Interviewer: How does a binder grip a site made of small alanines, a little exposed hydrocarbon and a scattering of polar side chains? That is the problem on this thioesterase superfamily protein from Ectothiorhodospiraceae.

The target sequence: MNQNTDTTLLAEAEIPVRWGDMDALGHVNNTIYFRYFEQVRIEWLQQIGVGESVGGGTALGPVVVNAFCEFRRAIVYPATLNVRMFGDTPRRSSFDTRYEIRDAGDGGVVYATGSARVVWVDHHAGRAVAVPANVRALLPAS

The starting minibinder: SIEAEVEAILREGGLGPERARAATEVFLRKLRELLALGSRKAKLKNANKFFNDFVKEALTEKPSEDIATALFRVIIAAINQ

Structure prediction before any mutation:
């Protein structure tokens, strides 16, 4: 039982920066950092069997309702990122994810931190539904 | 033990002693099959199917969200060993 803990590590990915991620100023554009968060989140969902039913025939699935990024250090191509995603104790229909983007070769270099709130929804009914038990079980207990 | 924990969860979910013990045996058999998969990734990907198959074979109705979550936590802990 996770006692007294606010977050748990859910997923970790190494992501090579692409030259095209940079803008005219010579560093990764701020909007691209959210794509790094999305990448690790999608990989997690696929690993646990959630993403396979999205878009096909299921009405139920996660949506992101807000996201935040604190840009601590510019990322310059070439680089390889280590992106970690953590999950917080869930509510009935939602949970917060938190992110760290570090250099894959030097974990002391922090490029960014961030968060995103995930809500489970029934797309046909247009309303929130309970976070599935398999997902809830991976998150910290109340 | 995993056996004692699962039985306790099922009893909390409303099963009597004999039914909880029988369902626990099904749970452990299917868990063993899940854990025989070759990687942690494969185990996690199949955990939901394992759980649904357990419910179909051993229970007459879906467990509550709290009971399902508790059983999934046992599954996750076993995968992480």
């Amino acid at each position: 039982m996770n006692q007294n803990t606010d977050t748990t590590l859910l997923a970790e990915a190494e992501i090579p920066v692409r030259w095209g991620d940079m803008d005219a100023l010579g560093h990764v554009n701020n909007t691209i950092y959210f794509r790094y968060f999305e990448q690790v989140r999608i990989e997690w969902l696929q690993q646990i069997g959630v993403g396979e039913s999205v878009g096909g025939g299921t009405a139920l699935g996660p949506v992101v309702v807000n996201a935040f990024c604190e840009f601590r250090r510019a990322i310059v191509y070439p680089a390889t990122l280590n992106v970690r995603m953590f999950g917080d104790t869930p509510r009935r229909s939602s949970f917060d994810t938190r992110y760290e983007i570090r250099d894959a070769g030097d974990g002391g270099v922090v490029y960014a931190t961030g968060s995103a709130r995930v809500v489970w929804v029934d797309h046909h009914a247009g309303r929130a539904v309970a976070v599935p038990a398999n997902v809830r079980a991976l998150l910290p207990a109340s | 033990s995993i056996e004692a924990e699962v039985e306790a969860i099922l009893r909390e979910g409303g099963l009597g002693p004999e039914r909880a013990r029988a369902a626990t045996e099904v749970f452990l058999r299917k868990l063993r099959e899940l854990l025989a998969l070759g990687s942690r990734k494969a185990k996690l990907k199949n955990a939901n199917k394992f759980f649904n198959d357990f419910v179909k074979e051993a229970l007459t109705e879906k467990p509550s969200e709290d009971i399902a979550t508790a059983l999934f936590r046992v599954i996750i802990a076993a995968i992480n060993q």

Designer: Every structure and outcome here is a model's prediction, and none comes from an experiment. At the start, the binder's helix 4 lies along a target helix, with T69 against the target's R136, F72 against A133 and N134, R73 against A137 and nearby A141, and I76 against L138. On binder helix 3, K41 rests on the target's Q47, while K45 makes a backbone-to-backbone hydrogen bond with Q47 and a salt bridge with E52. Each trial is compared with the parent, the best design so far.

Interviewer: What happens with E65K and T69S together?

Designer: The pair is predicted to weaken binding greatly. In the parent, E65 grazes the target's A130 and T69 meets R136; the variant cannot be placed reliably. Lysine might repel R136, and serine lacks threonine's methyl, but their effects cannot be separated.

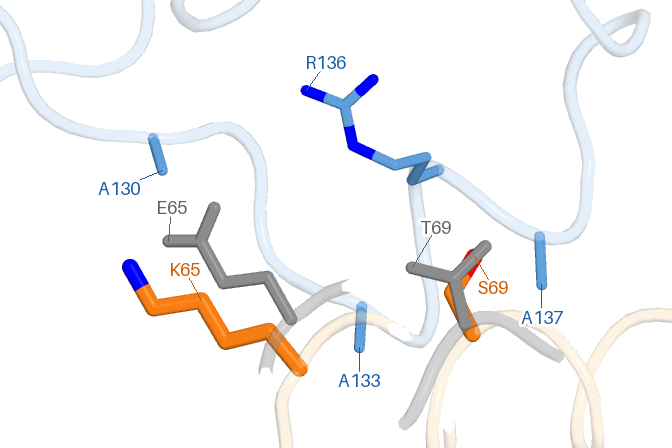
E65K and T69S near target A130, A133, R136 and A137, with old side chains gray, new ones orange and target residues blue. Only one of the repeated predictions is pictured each time, with dashes for its possible hydrogen bonds; only those that persist from model to model count as bonds in the text.

Interviewer: What about R73L?

Designer: It is predicted to weaken binding. The arginine's contacts with the target's A137 and A141 give way to an uncertain pose. Leucine suits alanines chemically, but may lack the reach.

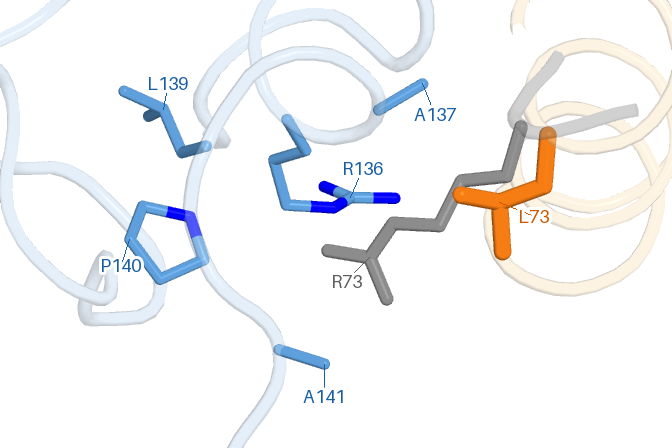
R73L beside target R136, A137 and A141.

Interviewer: And the smaller R73V?

Designer: Valine is also predicted to weaken binding, with no dependable pose. Its short, branched side chain probably cannot span A137 and A141, and it is less suited to a helix.

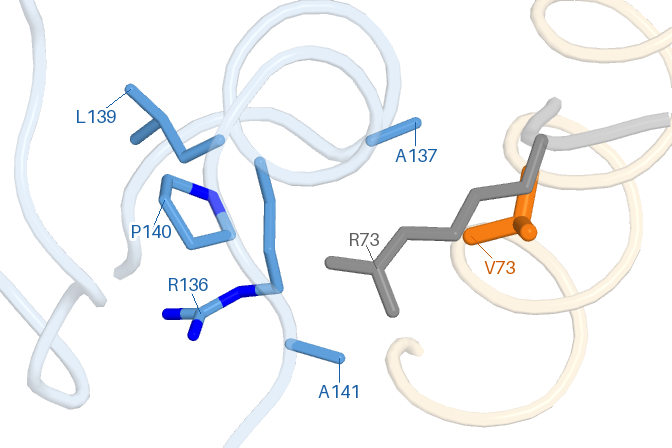
R73V with target A137, L139 and A141.

Interviewer: How does T69M fare?

Designer: It is predicted to weaken binding sharply. Threonine sits against the target's R136, whereas the methionine variant has no trustworthy placement. A longer side chain may crowd the space between the helices.

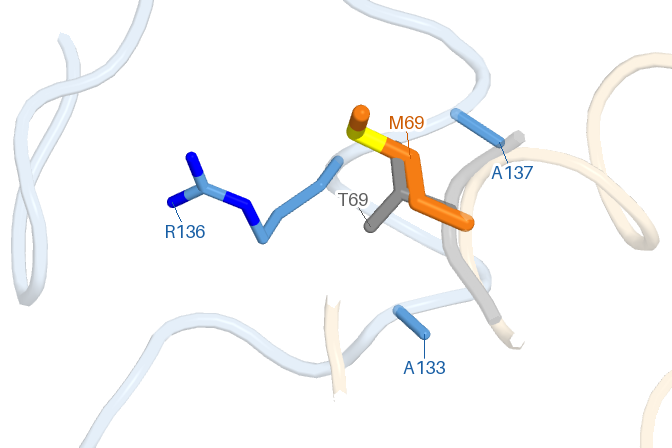
T69M facing target A133, R136 and A137.

Interviewer: What does R73T do?

Designer: This substitution is predicted to weaken binding, and the pose is unresolved. Threonine is valine's polar counterpart, so adding a hydroxyl apparently does not replace arginine's reach across A137 and A141.

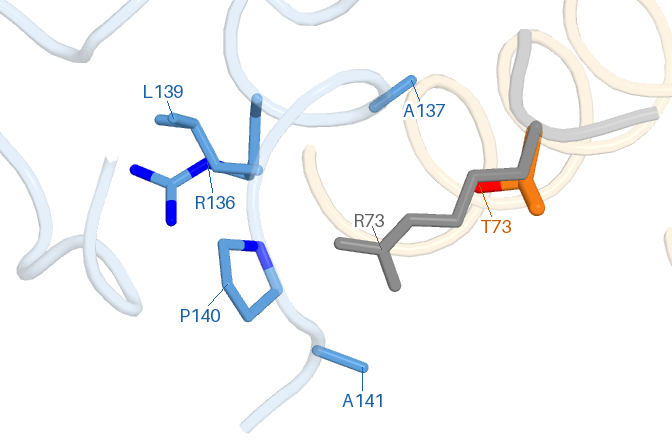
R73T near target A137, P140 and A141.

Interviewer: What about T60G, in a binder loop?

Designer: Predicted binding is essentially unchanged. Neither residue keeps steady contact with the target, and the parent stays.

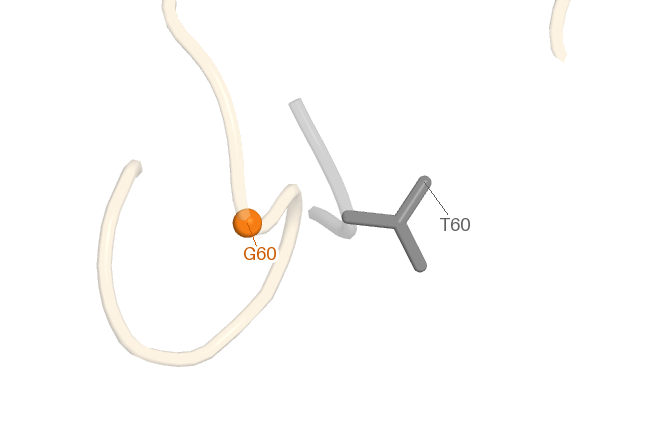
T60G, with no target residue close enough to draw.

Interviewer: And R40H, on helix 3?

Designer: Binding is predicted to stay about the same, so it is not kept. Histidine gives up arginine's glancing contact with the target's Q47, and the binder's K41 leaves Q47 too. Both contacts seem dispensable.

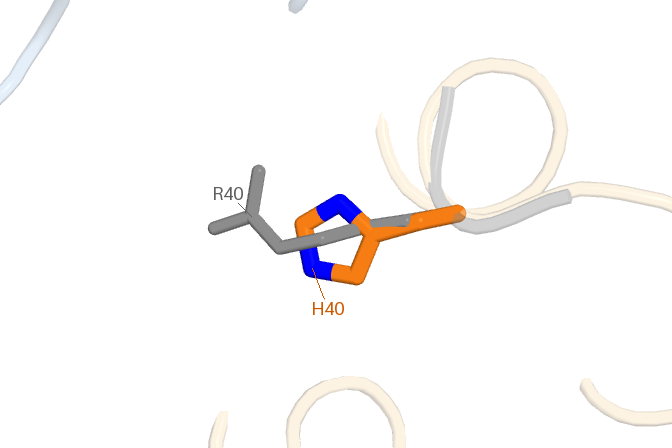
R40H, with no target residue within drawing range.

Interviewer: What follows from I76Y?

Designer: It is predicted to strengthen binding greatly, and becomes the parent. Isoleucine meets only the target's L138. Tyrosine keeps that contact, spreads across N134 and A137, and hydrogen-bonds to the N134 backbone. A broad ring with a polar tip plausibly suits this mix of hydrocarbon and exposed backbone. The binder's K41 loses its hold on Q47, evidently at an affordable cost.

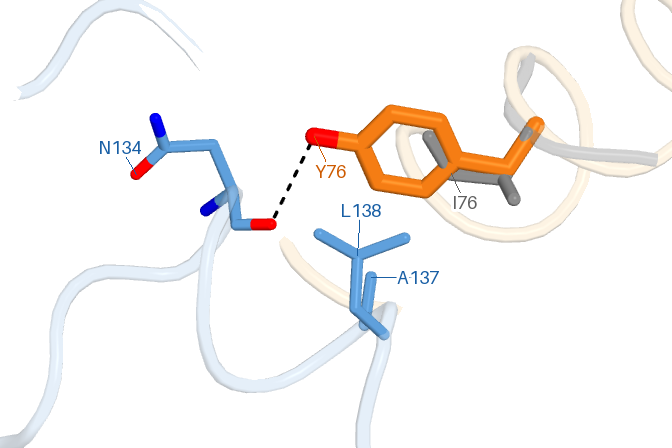
I76Y against target N134, A137 and L138.

Interviewer: How about D53E with F54M?

Designer: Together they are predicted to strengthen binding, and both are carried forward. Neither helix 3 position touches the target steadily, before or after, so contacts do not explain the gain, and neither substitution can be credited alone.

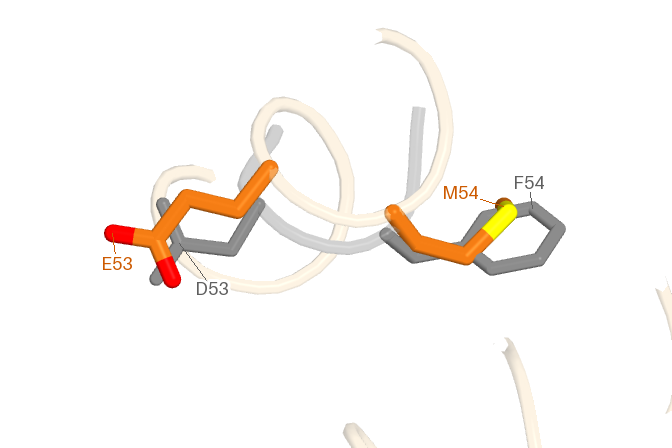
D53E and F54M, with no target residue near enough to show.

Interviewer: What does N48D change?

Designer: Predicted binding hardly moves, and N48 stays. The binder's asparagine and the similarly shaped aspartate both lie against the target's N134, suggesting that this contact tolerates a negative charge.

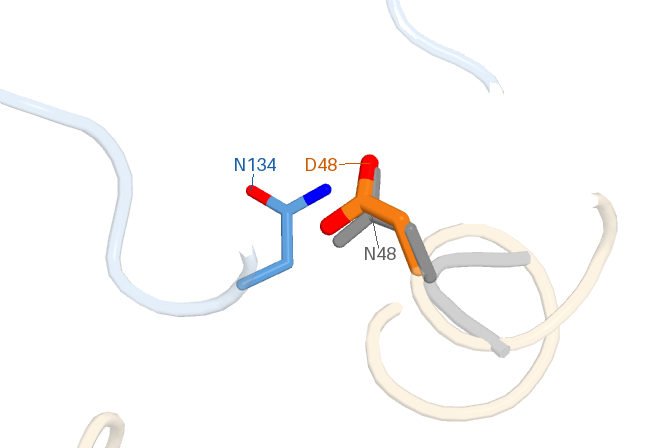
N48D next to target N134.

Interviewer: And K45N with Y76H?

Designer: That combination is predicted to weaken binding severely. N45 touches the target's G49 but loses the Q47 backbone hydrogen bond and the E52 salt bridge. H76 still meets N134 and L138, but lacks tyrosine's hydrogen bond and A137 contact. Either set of losses could be responsible.

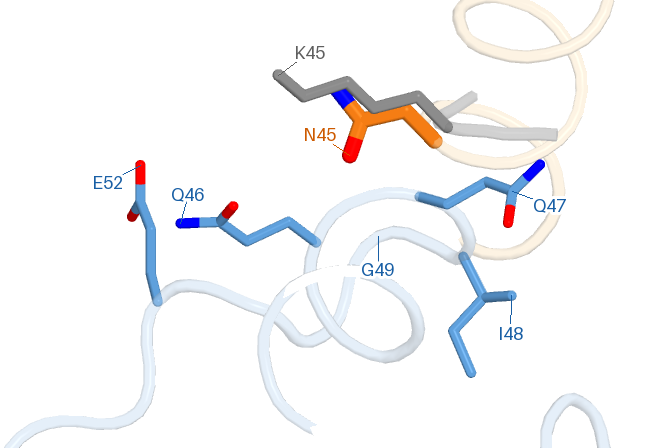
K45N among target Q47, G49 and E52.

Interviewer: What comes of N48Y with R73K?

Designer: They are predicted to weaken binding by a wide margin. Y48 meets the target's N134, as asparagine does, while K73 keeps A137 but loses A141. The ring may be too bulky or lysine an inadequate stand-in; the trial cannot say which.

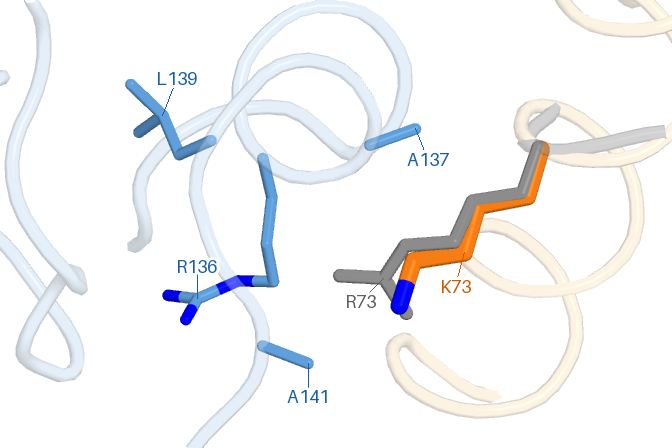
R73K alongside target R136, A137 and A141.

Interviewer: What about R73Q alone?

Designer: Glutamine is predicted to weaken binding. It retains the target's A137 but no longer reaches A141. Every replacement tried here is shorter than arginine, so length may matter, as may the guanidinium group itself.

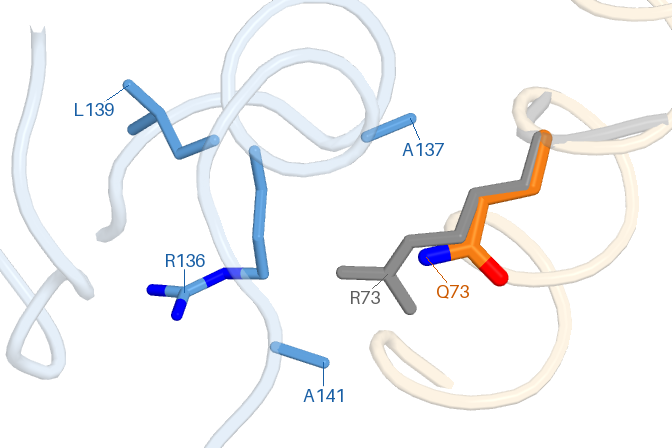
R73Q close to target A137, L139 and A141.

Interviewer: How does Y76M turn out?

Designer: It is predicted to weaken binding drastically, leaving no credible pose. Methionine offers neither a flat ring to cover the target's N134, A137 and L138 nor a hydroxyl for the backbone bond. Hydrophobicity alone seems insufficient.

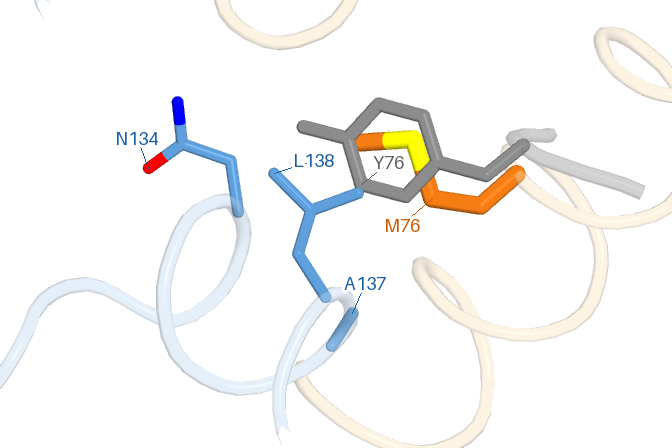
Y76M opposite target N134, A137 and L138.

Interviewer: And E65L?

Designer: Leucine is predicted to strengthen binding and joins the parent. By this stage, E65 forms a salt bridge with the target's R136. L65 trades that for packing against A133 and R136. An exposed salt bridge competes with water, so covering alanine's methyl and arginine's hydrocarbon stem may be worth more.

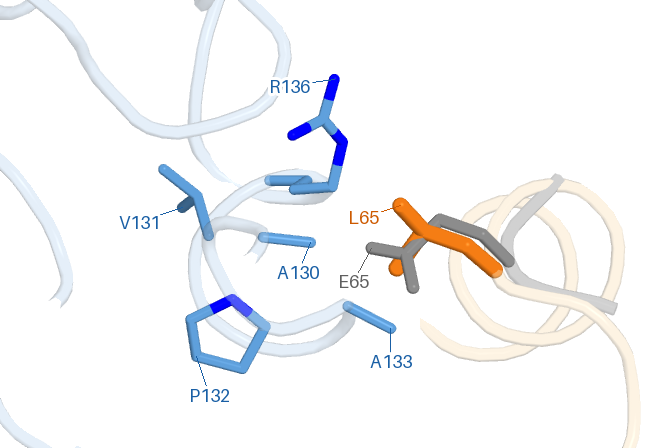
E65L beside target A130, A133 and R136.

Interviewer: What happens with A36E and T69A?

Designer: The two are predicted to weaken binding. Position 36, on binder helix 2, has no steady target contact either way. T69 nestles against the target's R136 and A137, whereas alanine only skims them and A133. Lost packing is a plausible cause, though A36E may contribute.

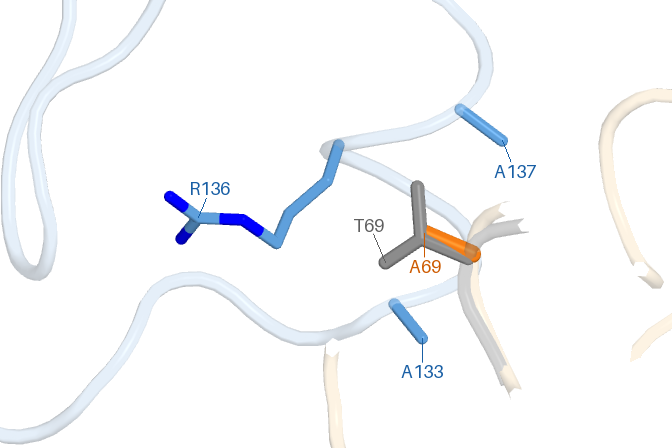
T69A with target A133, R136 and A137.

Interviewer: What does Y76R do?

Designer: It is predicted to weaken binding heavily. R76 keeps only the target's L138, losing A137, N134 and the hydrogen bond, and the binder's T69 also loses A137. The binder's R73 gains contact with A141 and hydrogen bonds to the backbones of R136 and L139, but these apparently cannot replace tyrosine's fit.

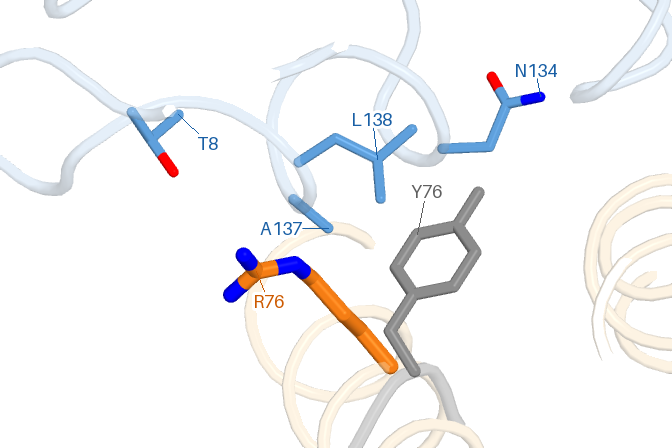
Y76R near target N134, A137 and L138.

Interviewer: Which design is best overall?

Designer: The one carrying I76Y, D53E, F54M and E65L. It has a confidently modelled interface and is predicted to bind far more strongly than the start.

Its sequence: SIEAEVEAILREGGLGPERARAATEVFLRKLRELLALGSRKAKLKNANKFFNEMVKEALTEKPSLDIATALFRVIYAAINQ

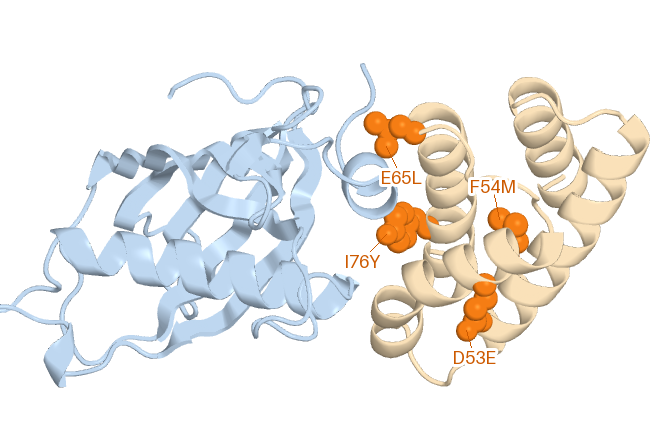
The final complex, with the target pale blue, the binder pale orange and side chains that differ from the start as orange spheres.

Interviewer: So what does this target want from a binder?

Designer: The predictions favor close packing of binder helix 4 along the target's A133 to L138. That means tyrosine at 76, covering N134, A137 and L138 while bonding to the N134 backbone, and leucine at 65, against A133 and R136. Between them, compact T69 meets R136 and A137, and long R73 lies on A137. Arginine remains the favored choice, although its A141 contact is absent from the final model.

F72, never varied, covers A133 and N134. On binder helix 3, asparagine or aspartate at 48 meets N134, and K45 retains its backbone bond to Q47, though not its salt bridge. E53 and M54 are favored as a pair, without direct contact.

The predictions argue against methionine or arginine at 76, methionine at 69, and shorter side chains at 73. Shrinking T69, or introducing K65, N45, Y48 or H76, is suspect too, but those appear only in pairs.